A nanobody against the Arabidopsis F-box protein At1g48060

How do you fit a protein to a surface that is both oily and charged? Our target, the F-box protein At1g48060 from Arabidopsis thaliana, presents a site where aromatic rings lie among arginines, lysines and acidic groups, spread over helices, strands and loops. A nanobody has to cover the rings while compensating any polar group it takes away from water. All the structures and binding effects here are computed predictions and should not be taken as measurements.

The target sequence: MKPQEEEEKNENMARKRSKSSSSLSIPLDIATDIFLRLPAKSVVRFSCVAKHWSSITTAPYFTNSFETRPNLLFFFKEADRFFVVTVPKPNRRPNESVSHTSSQILDSYQTPYPKHSCFTIKTESVHGLICFQRGTKPIVWNPTMRKFKPLRKPDKSWESLTVFLGYDPLERTHKVVAMPCDKASDECRILTLGSADQESWRTVKTNYKHHPSRGNRKNNYGPCRCINGVLYYLAEIDRHRLIGKFAFLGHSNVKNSLPMWVLEGEKKGEWSTYNFLPLSHYDRRLEFHFKLIGITNDGELIYVPNTVFKTFEVIYIDPIRKTFSLVKYEGVADKGFRQRNGLGEDKPLRGIQYSPNHVETLLSL

The starting nanobody: DVQLVESGGGLVQPGGSLRLSCVASGFFFDFYSMGWVRQAPGKGLEWVSDISFRGEKSYADSVKGRFAISRDNAKNTLYLQMNRLKPEDTAVYYCAANIEITIEGEMTFDYAGQGTQVTVSS

The predicted pose of the binder on its target:
Amino acid sequence: MKPQEEEEKNENMARKRSKSSSSLSIPLDIATDIFLRLPAKSVVRFSCVAKHWSSITTAPYFTNSFETRPNLLFFFKEADRFFVVTVPKPNRRPNESVSHTSSQILDSYQTPYPKHSCFTIKTESVHGLICFQRGTKPIVWNPTMRKFKPLRKPDKSWESLTVFLGYDPLERTHKVVAMPCDKASDECRILTLGSADQESWRTVKTNYKHHPSRGNRKNNYGPCRCINGVLYYLAEIDRHRLIGKFAFLGHSNVKNSLPMWVLEGEKKGEWSTYNFLPLSHYDRRLEFHFKLIGITNDGELIYVPNTVFKTFEVIYIDPIRKTFSLVKYEGVADKGFRQRNGLGEDKPLRGIQYSPNHVETLLSL
Amino acid sequence: DVQLVESGGGLVQPGGSLRLSCVASGFFFDFYSMGWVRQAPGKGLEWVSDISFRGEKSYADSVKGRFAISRDNAKNTLYLQMNRLKPEDTAVYYCAANIEITIEGEMTFDYAGQGTQVTVSS
């Protein structure tokens, strides 16, 4: 925490607002530091105002240094429009075991989308990007910059595939990994995003023939994780299902606990099991109306409603501290939101896809 | 053993009314969102109406203002009052629990009934 730097930044912003419209009274290194602390929406707005500011915010140093706090991103479609909303993760309250709070959305927008895409089986948000597919063609999405980038097919002979998204912290690049999913293979295709040269798929051999397990439409909460540049995922070998080396969120039916398997340490092969209180412990009805979609980087379980009627509520459970937090997000699904977006007032929002741990990124696709 | 049994369908003239009922058994009815979907001849399933476990009601645009959904938890019964019926309302009507529609438009249920025929014709 840098309270002195935060206070100095706030004083600089106040001084800017009290002056004339001239933007050139601030040294470049101070302006850069101020911009790095703003929301992506504000950075984009300022980059449109002056070419000087645009040159700061588009430089590789800036885009590589820009980072926001993780939030929950969700999206759905109505007719031919794609609606995207971000909401803040709740602040922790270490002394509360059960809380009910309200919060405002961070941002929302509408956009055209790539038709015939499968959004139900998408990657987790990895350093601000999400990948999904249209048939066997991967599509990368930057929700912050509101851009979709279709990629070349990894292999013209594959009839089906699974796509993963990773981030290499040493190169500071995203990598898209594709594997065939209809038969075991010892090859995969890797594409590095943002290469200065023409982006192309390269073939990488694996040490073992396998194929990744497909996601489930009801339980597509990320069978894959990228941890410190290493991609972990579920796979099947010789028609037997293997539970790989990932953290899984078990969904047991009616037990007083939920198992979670967590990969321990940096060495592979060691798993721990943790048991958590199920939703039915707090209210038996919640189990039938909320679904587990993932876990925050802080280890909180996230439950979302199956269908959003007139209120939007999300449940966060800290399984270690055994806390329960229900957050009602204002500005979603209510009458005002529906009127602003041309949505039916009595029609529930359905088919909502969620991406926890989403950060804003200014990466140009 | 879960069962949803619809009744109350039939033949009716345009502008008429029908009241559908769905009696549920084998699960805790009070805990489920319940609803109606319909299938017109030669067409796919169409969502009609829902009532949440909290009593929140919702309707498809095509039936809003004409249909009224309700539930009686003491009788484990779901109702659909259908007024000012049109020929376009002709379909098999299914009672369903926890209706979901994916972002791709696929409709799924935890439970569904066998359906009751509604025919609107002169």
């Amino acid at each position: 925490m840098k309270p002195q730097e935060e206070e100095e930044k706030n004083e600089n912003m106040a001084r800017k607002r009290s002056k004339s419209s001239s933007s050139l009274s601030i040294p470049l290194d101070i302006a850069t530091d101020i911009f790095l602390r703003l929301p992506a929406k504000s950075v984009v707005r300022f980059s449109c105002v002056a070419k000087h500011w645009s040159s700061i915010t588009t430089a590789p140093y800036f885009t590589n240094s820009f980072e926001t706090r993780p939030n929950l991103l969700f999206f759905f479609k109505e007719a031919d429009r794609f609606f995207v909303v971000t909401v803040p993760k709740p602040n922790r309250r270490p002394n509360e075991s059960v809380s009910h709070t309200s919060s405002q959305i961070l941002d929302s927008y509408q956009t055209p989308y790539p038709k015939h895409s499968c959004f139900t089986i998408k990657t987790e948000s990895v350093h601000g990007l999400i990948c999904f597919q249209r048939g066997t063609k991967p599509i990368v999405w930057n929700p912050t910059m509101r851009k979709f980038k279709p990629l070349r097919k990894p292999d013209k002979s594959w009839e089906s595939l699974t796509v993963f998204l990773g981030y290499d912290p040493l190169e500071r690049t995203h990598k898209v990994v594709a594997m065939p999913c209809d038969k075991a293979s010892d090859e995969c295709r890797i594409l590095t995003l943002g290469s200065a040269d023409q982006e192309s798929w390269r073939t990488v051999k694996t040490n073992y023939k396998h194929h990744p397990s497909r996601g489930n439409r009801k339980n597509n909460y990320g069978p894959c994780r990228c941890i410190n540049g290493v991609l972990y995922y579920l796979a099947e070998i010789d028609r037997h299902r293997l539970i790989g080396k990932f953290a899984f969120l078990g969904h047991s039916n009616v037990k007083n606990s939920l198992p979670m398997w967590v990969l321990e340490g940096e060495k592979k092969g060691e798993w721990s099991t943790y048991n958590f209180l199920p939703l039915s412990h707090y209210d038996r009805r919640l189990e039938f109306h909320f679904k587990l979609i993932g876990i925050t980087n802080d280890g909180e379980l996230i439950y979302v409603p199956n269908t959003v009627f007139k209120t939007f509520e999300v449940i966060y459970i800290d399984p270690i501290r055994k806390t329960f937090s229900l957050v009602k997000y204002e500005g979603v699904a209510d009458k005002g939101f529906r009127q602003r977006n041309g949505l039916g007032e009595d029609k529930p929002l359905r088919g909502i896809q969620y991406s926890p741990n989403h950060v804003e990124t200014l990466l140009s696709l | 053993d879960v069962q949803l049994v619809e009744s109350g369908g039939g033949l009716v003239q345009p502008g008429g009314s029908l009241r559908l009922s769905c009696v549920a058994s084998g699960f805790f009815f009070d805990f489920y969102s319940m609803g109606w979907v319909r299938q017109a001849p030669g067409k796919g399933l169409e969502w009609v109406s829902d009532i949440s476990f909290r009593g929140e009601k919702s309707y498809a645009d095509s039936v809003k203002g004409r249909f009224a959904i309700s539930r009686d938890n003491a009788k484990n019964t779901l109702y659909l009052q259908m007024n000012r019926l049109k020929p376009e309302d002709t379909a098999v009507y299914y009672c369903a629990a926890n209706i979901e529609i994916t972002i791709e438009g696929e409709m799924t249920f935890d439970y569904a009934g066998q359906g009751t025929q509604v025919t609107v014709s002169s």

Numbering runs sequentially along each chain and follows no antibody scheme. Each design is made from the best one so far, which we call the incumbent.

We begin with F53P, which is predicted to leave the nanobody a poorer binder. Its F53 rests against R285 and H289 in a helical part of the target, whereas the proline design cannot be placed reliably. Proline removes the aromatic ring and restricts the backbone, and either could matter.

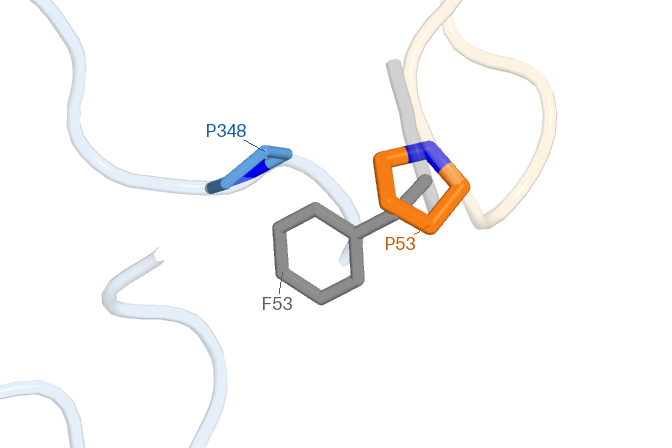
F53P near target P348, with the old binder laid onto the new pose, the old side chain gray, the new one orange and the target blue. Throughout, dashed lines are the polar contacts of just the one model drawn; the text counts only contacts that most of the models share.

In the I103S design, the modelled hold on the target is weaker. The binder's I103 nestles among target F75, F76, K77, F119, G351 and Q353. Serine gives no dependable arrangement, probably because it is too small and polar for this largely oily pocket.

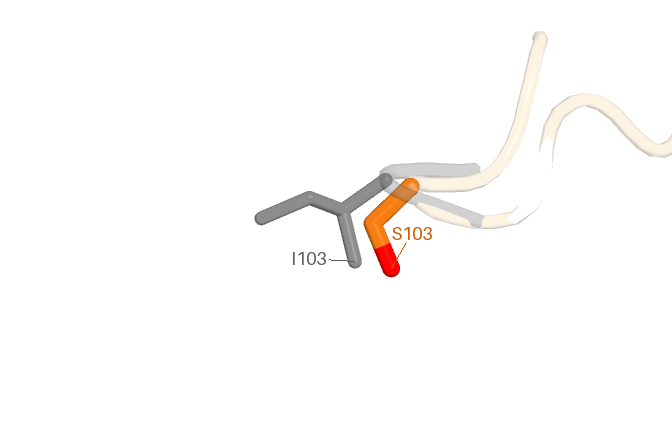
I103S, with the old binder laid onto the new pose and no target residue near enough to draw.

When F53Y is introduced, predicted binding improves. Tyrosine keeps the contacts with target R285 and H289 and adds a hydrogen bond from its backbone to R285. Since the new hydroxyl does not make that bond, the benefit may come from a small shift in seating. This design becomes the incumbent.

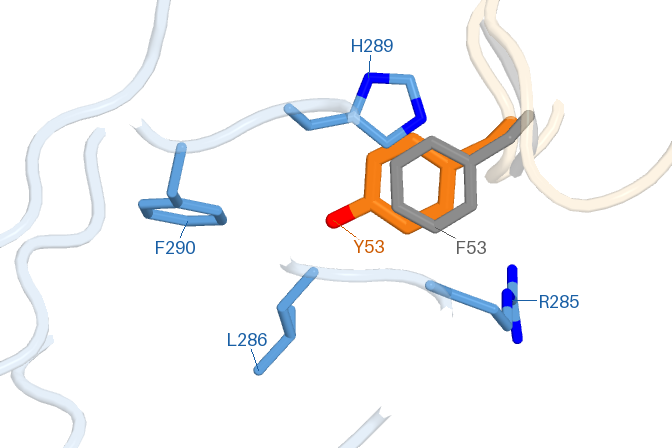
F53Y with target R285, L286, H289 and F290.

Together, Y32T and E56D compromise the expected affinity. Threonine only grazes target F288, which the tyrosine lay against. Aspartate still meets target F309 but lacks glutamate's hydrogen bond to the K310 backbone. Other contacts shift too: binder F28 replaces F31 against F288, and binder W47 leaves target R350. Shorter reach could hurt at either position, and we keep neither mutation.

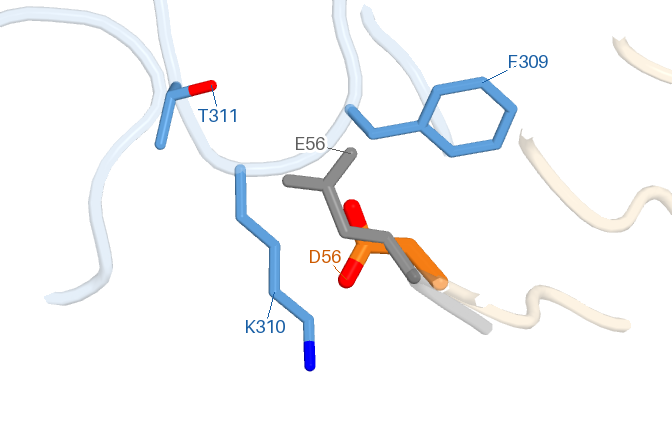
E56D with target F309, K310 and T311.

For N98Q with E100S, the computed verdict is a badly impaired binder. In the incumbent, N98 hydrogen-bonds to the backbone of target F288, and E100 leans on target N306. The double mutant has no trustworthy placement, so we cannot say which contact fails or which mutation is responsible.

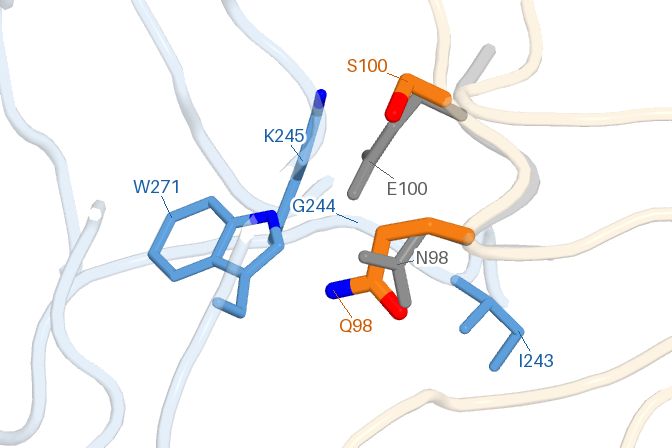
N98Q and E100S near target I243, G244, K245 and W271, with the old binder laid onto the new pose.

The short version for I99H: much worse binding is expected. The binder's I99 uses its backbone to hydrogen-bond with target R350. Histidine could in principle do the same, yet the complex becomes uncertain. The contacts alone do not explain this loss.

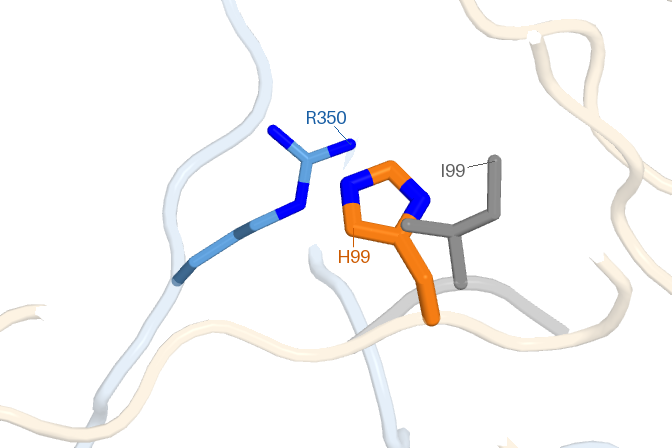
I99H with target R350.

Against the incumbent, Y53K is predicted to give a far poorer binder. Tyrosine lies along target R285 and H289, while lysine yields no convincing fit. It offers no flat ring and would bring a positive charge toward an arginine. Taken with proline, this suggests that the position prefers an aromatic side chain.

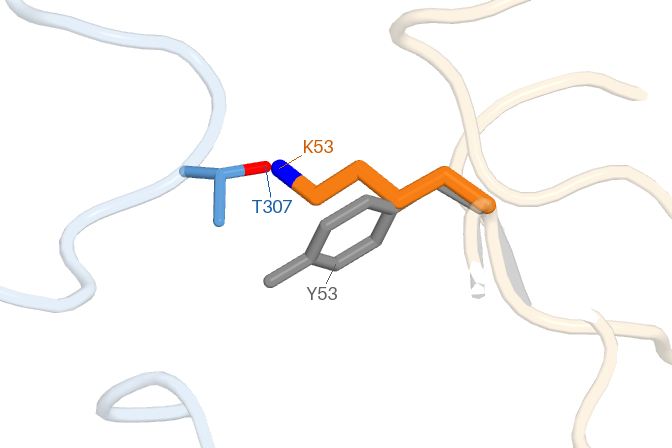
Y53K near target T307, with the old binder laid onto the new pose.

With I101D, the modelled grip is far weaker. The binder's I101 presses against target R350 and pairs backbone to backbone with G351. You might expect an acid to suit that arginine, but no reliable complex emerges. Perhaps what counts here is nonpolar contact, and a carboxylate costs too much to strip of water.

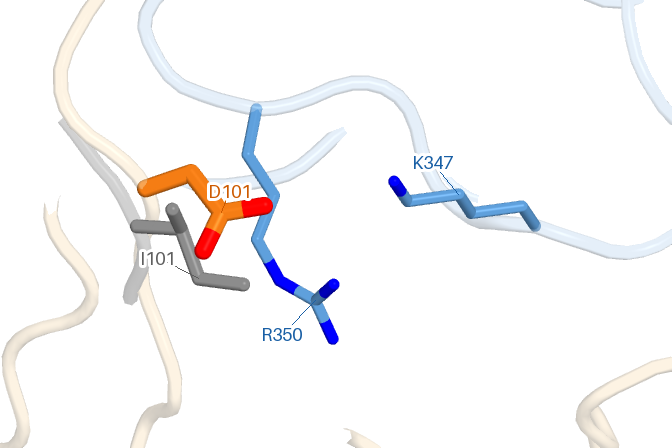
I101D with target K347 and R350.

When F31S and N98Q go in together, predicted binding improves. Serine trades phenylalanine's packing against target R284 for a hydrogen bond, while retaining contact with R285, F288 and H289. Glutamine preserves the bond to the target's F288 backbone. Elsewhere, binder D30 gains a salt bridge to R284, and the backbone of binder I103 bonds to target K77. A more polar fit around R284 is plausible, though neither mutation can be credited alone. Glutamine is evidently tolerated here, which casts some suspicion on E100S in the earlier pair. Both F31S and N98Q join the incumbent.

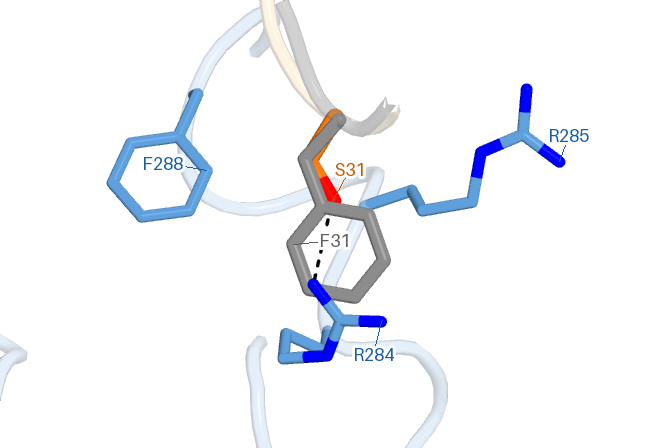
F31S with target R284, R285 and F288.

On this background, I103S severely compromises computed affinity. Isoleucine occupies the same target pocket, now with the backbone bond to K77, and serine again leaves the placement unresolved. The gains elsewhere apparently cannot replace a hydrophobic side chain here.

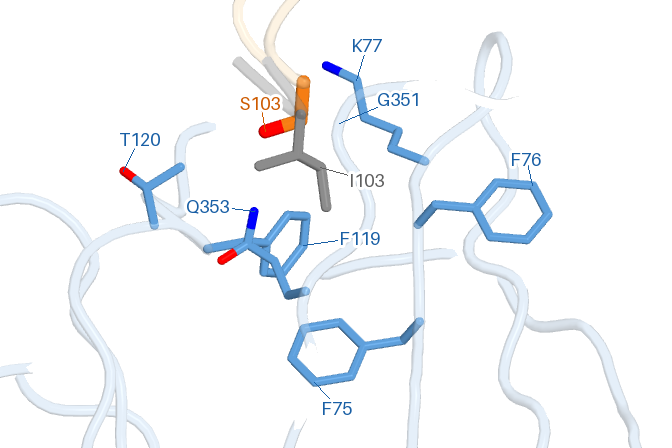
I103S with target F75, F76, K77, F119, T120, G351 and Q353.

For S58G, the predicted verdict is an improved binder. Serine sits against target P348, whereas glycine only brushes F309, D346 and P348. Next door, however, binder Y59 now settles against target D346. Removing a side chain may give its neighbour room, or backbone freedom, to approach. We carry S58G forward.

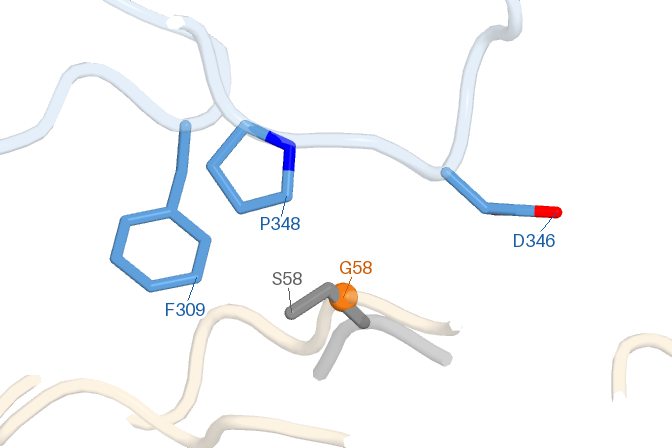
S58G with target F309, D346 and P348.

For E56W, in brief, expect worse binding. Glutamate contacts target F309, and tryptophan extends that to K310 and T311. New contacts also appear elsewhere, including a salt bridge from binder D61 to target K347. But binder D30 switches from target R284 to R285, binder S31 loses its bond to R284, and binder Y53 comes away from R285. The bulky ring seems to buy local contact at the expense of the fit along the helix.

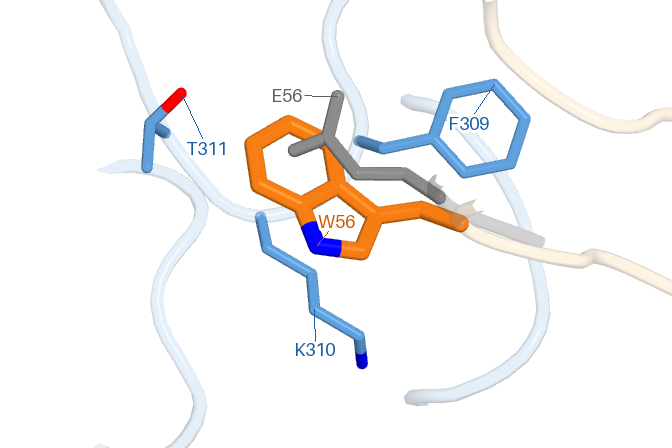
E56W with target F309, K310 and T311.

Compared with the incumbent, Q98Y with E106S is predicted to make a much poorer binder. The binder's Q98 touches target F288 and bonds to its backbone, while E106 forms a salt bridge with target R217. The new design finds no credible placement. Crowding by tyrosine, loss of the charge pair, or both could be responsible.

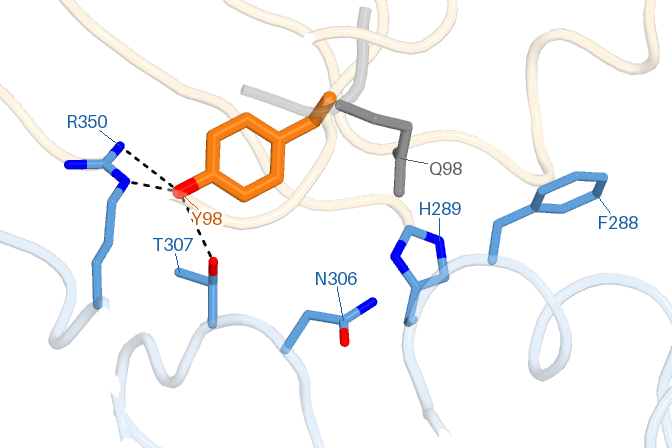
Q98Y with target F288, H289, N306, T307 and R350.

In the design combining T102H and I103E, the modelled hold is far weaker. Binder position 102 stays marginal, skimming target G351 before and K218 and N219 afterward. Glutamate at 103 forms a salt bridge with target K77 but gives up the rest of the pocket. Binder E106 gains a bridge to target K218, while the bonds to target R284 disappear. The emptied pocket is the likelier cause, given the serine results, although this pair does not isolate it.

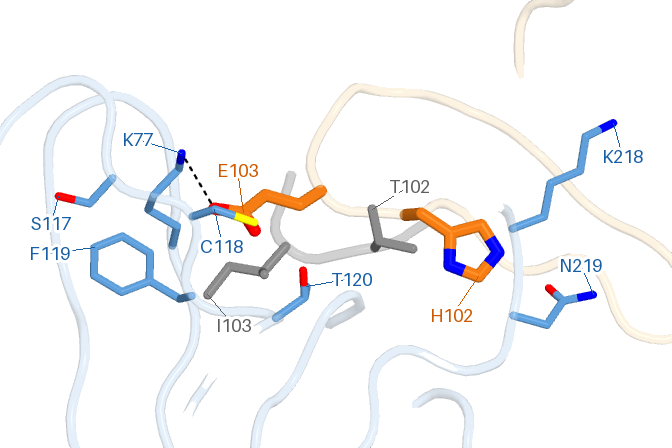
I103E and T102H with target K77, S117, C118, F119, T120, K218 and N219.

The best design overall therefore carries F31S, F53Y, S58G and N98Q. It is predicted to bind far better than the start, with moderate confidence in the modelled interface.

Its sequence: DVQLVESGGGLVQPGGSLRLSCVASGFFFDSYSMGWVRQAPGKGLEWVSDISYRGEKGYADSVKGRFAISRDNAKNTLYLQMNRLKPEDTAVYYCAAQIEITIEGEMTFDYAGQGTQVTVSS

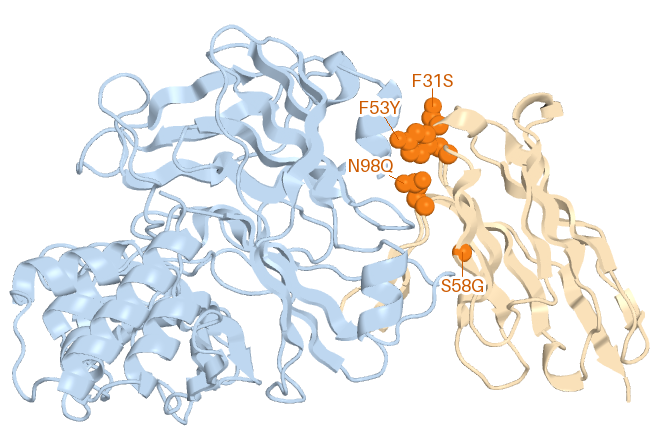
The whole final complex, with the target pale blue, the binder pale orange and side chains that differ from the start as orange spheres.

So what does this target want? The predictions favor a hydrophobic anchor at binder position 103, with isoleucine in the pocket by target F75, F76 and F119. They also favor isoleucines at 99 and 101, whose backbones bond to target R350 and G351. Facing the target's helical patch, they favor an aromatic residue at 53, preferably tyrosine, and the polar combination of S31 and Q98. At 58, glycine fares better than serine.

Around these positions, the favored design pairs binder D30, D50, R54, K64 and E106 with target R284, R350, E313, D346 and R217, respectively, although none of these salt bridges is tested alone. The predictions argue against proline or lysine at 53, tryptophan at 56, histidine at 99 and serine at 103. They also discourage trading the isoleucine at 101 or 103 for an acid, even with a positive target residue close by.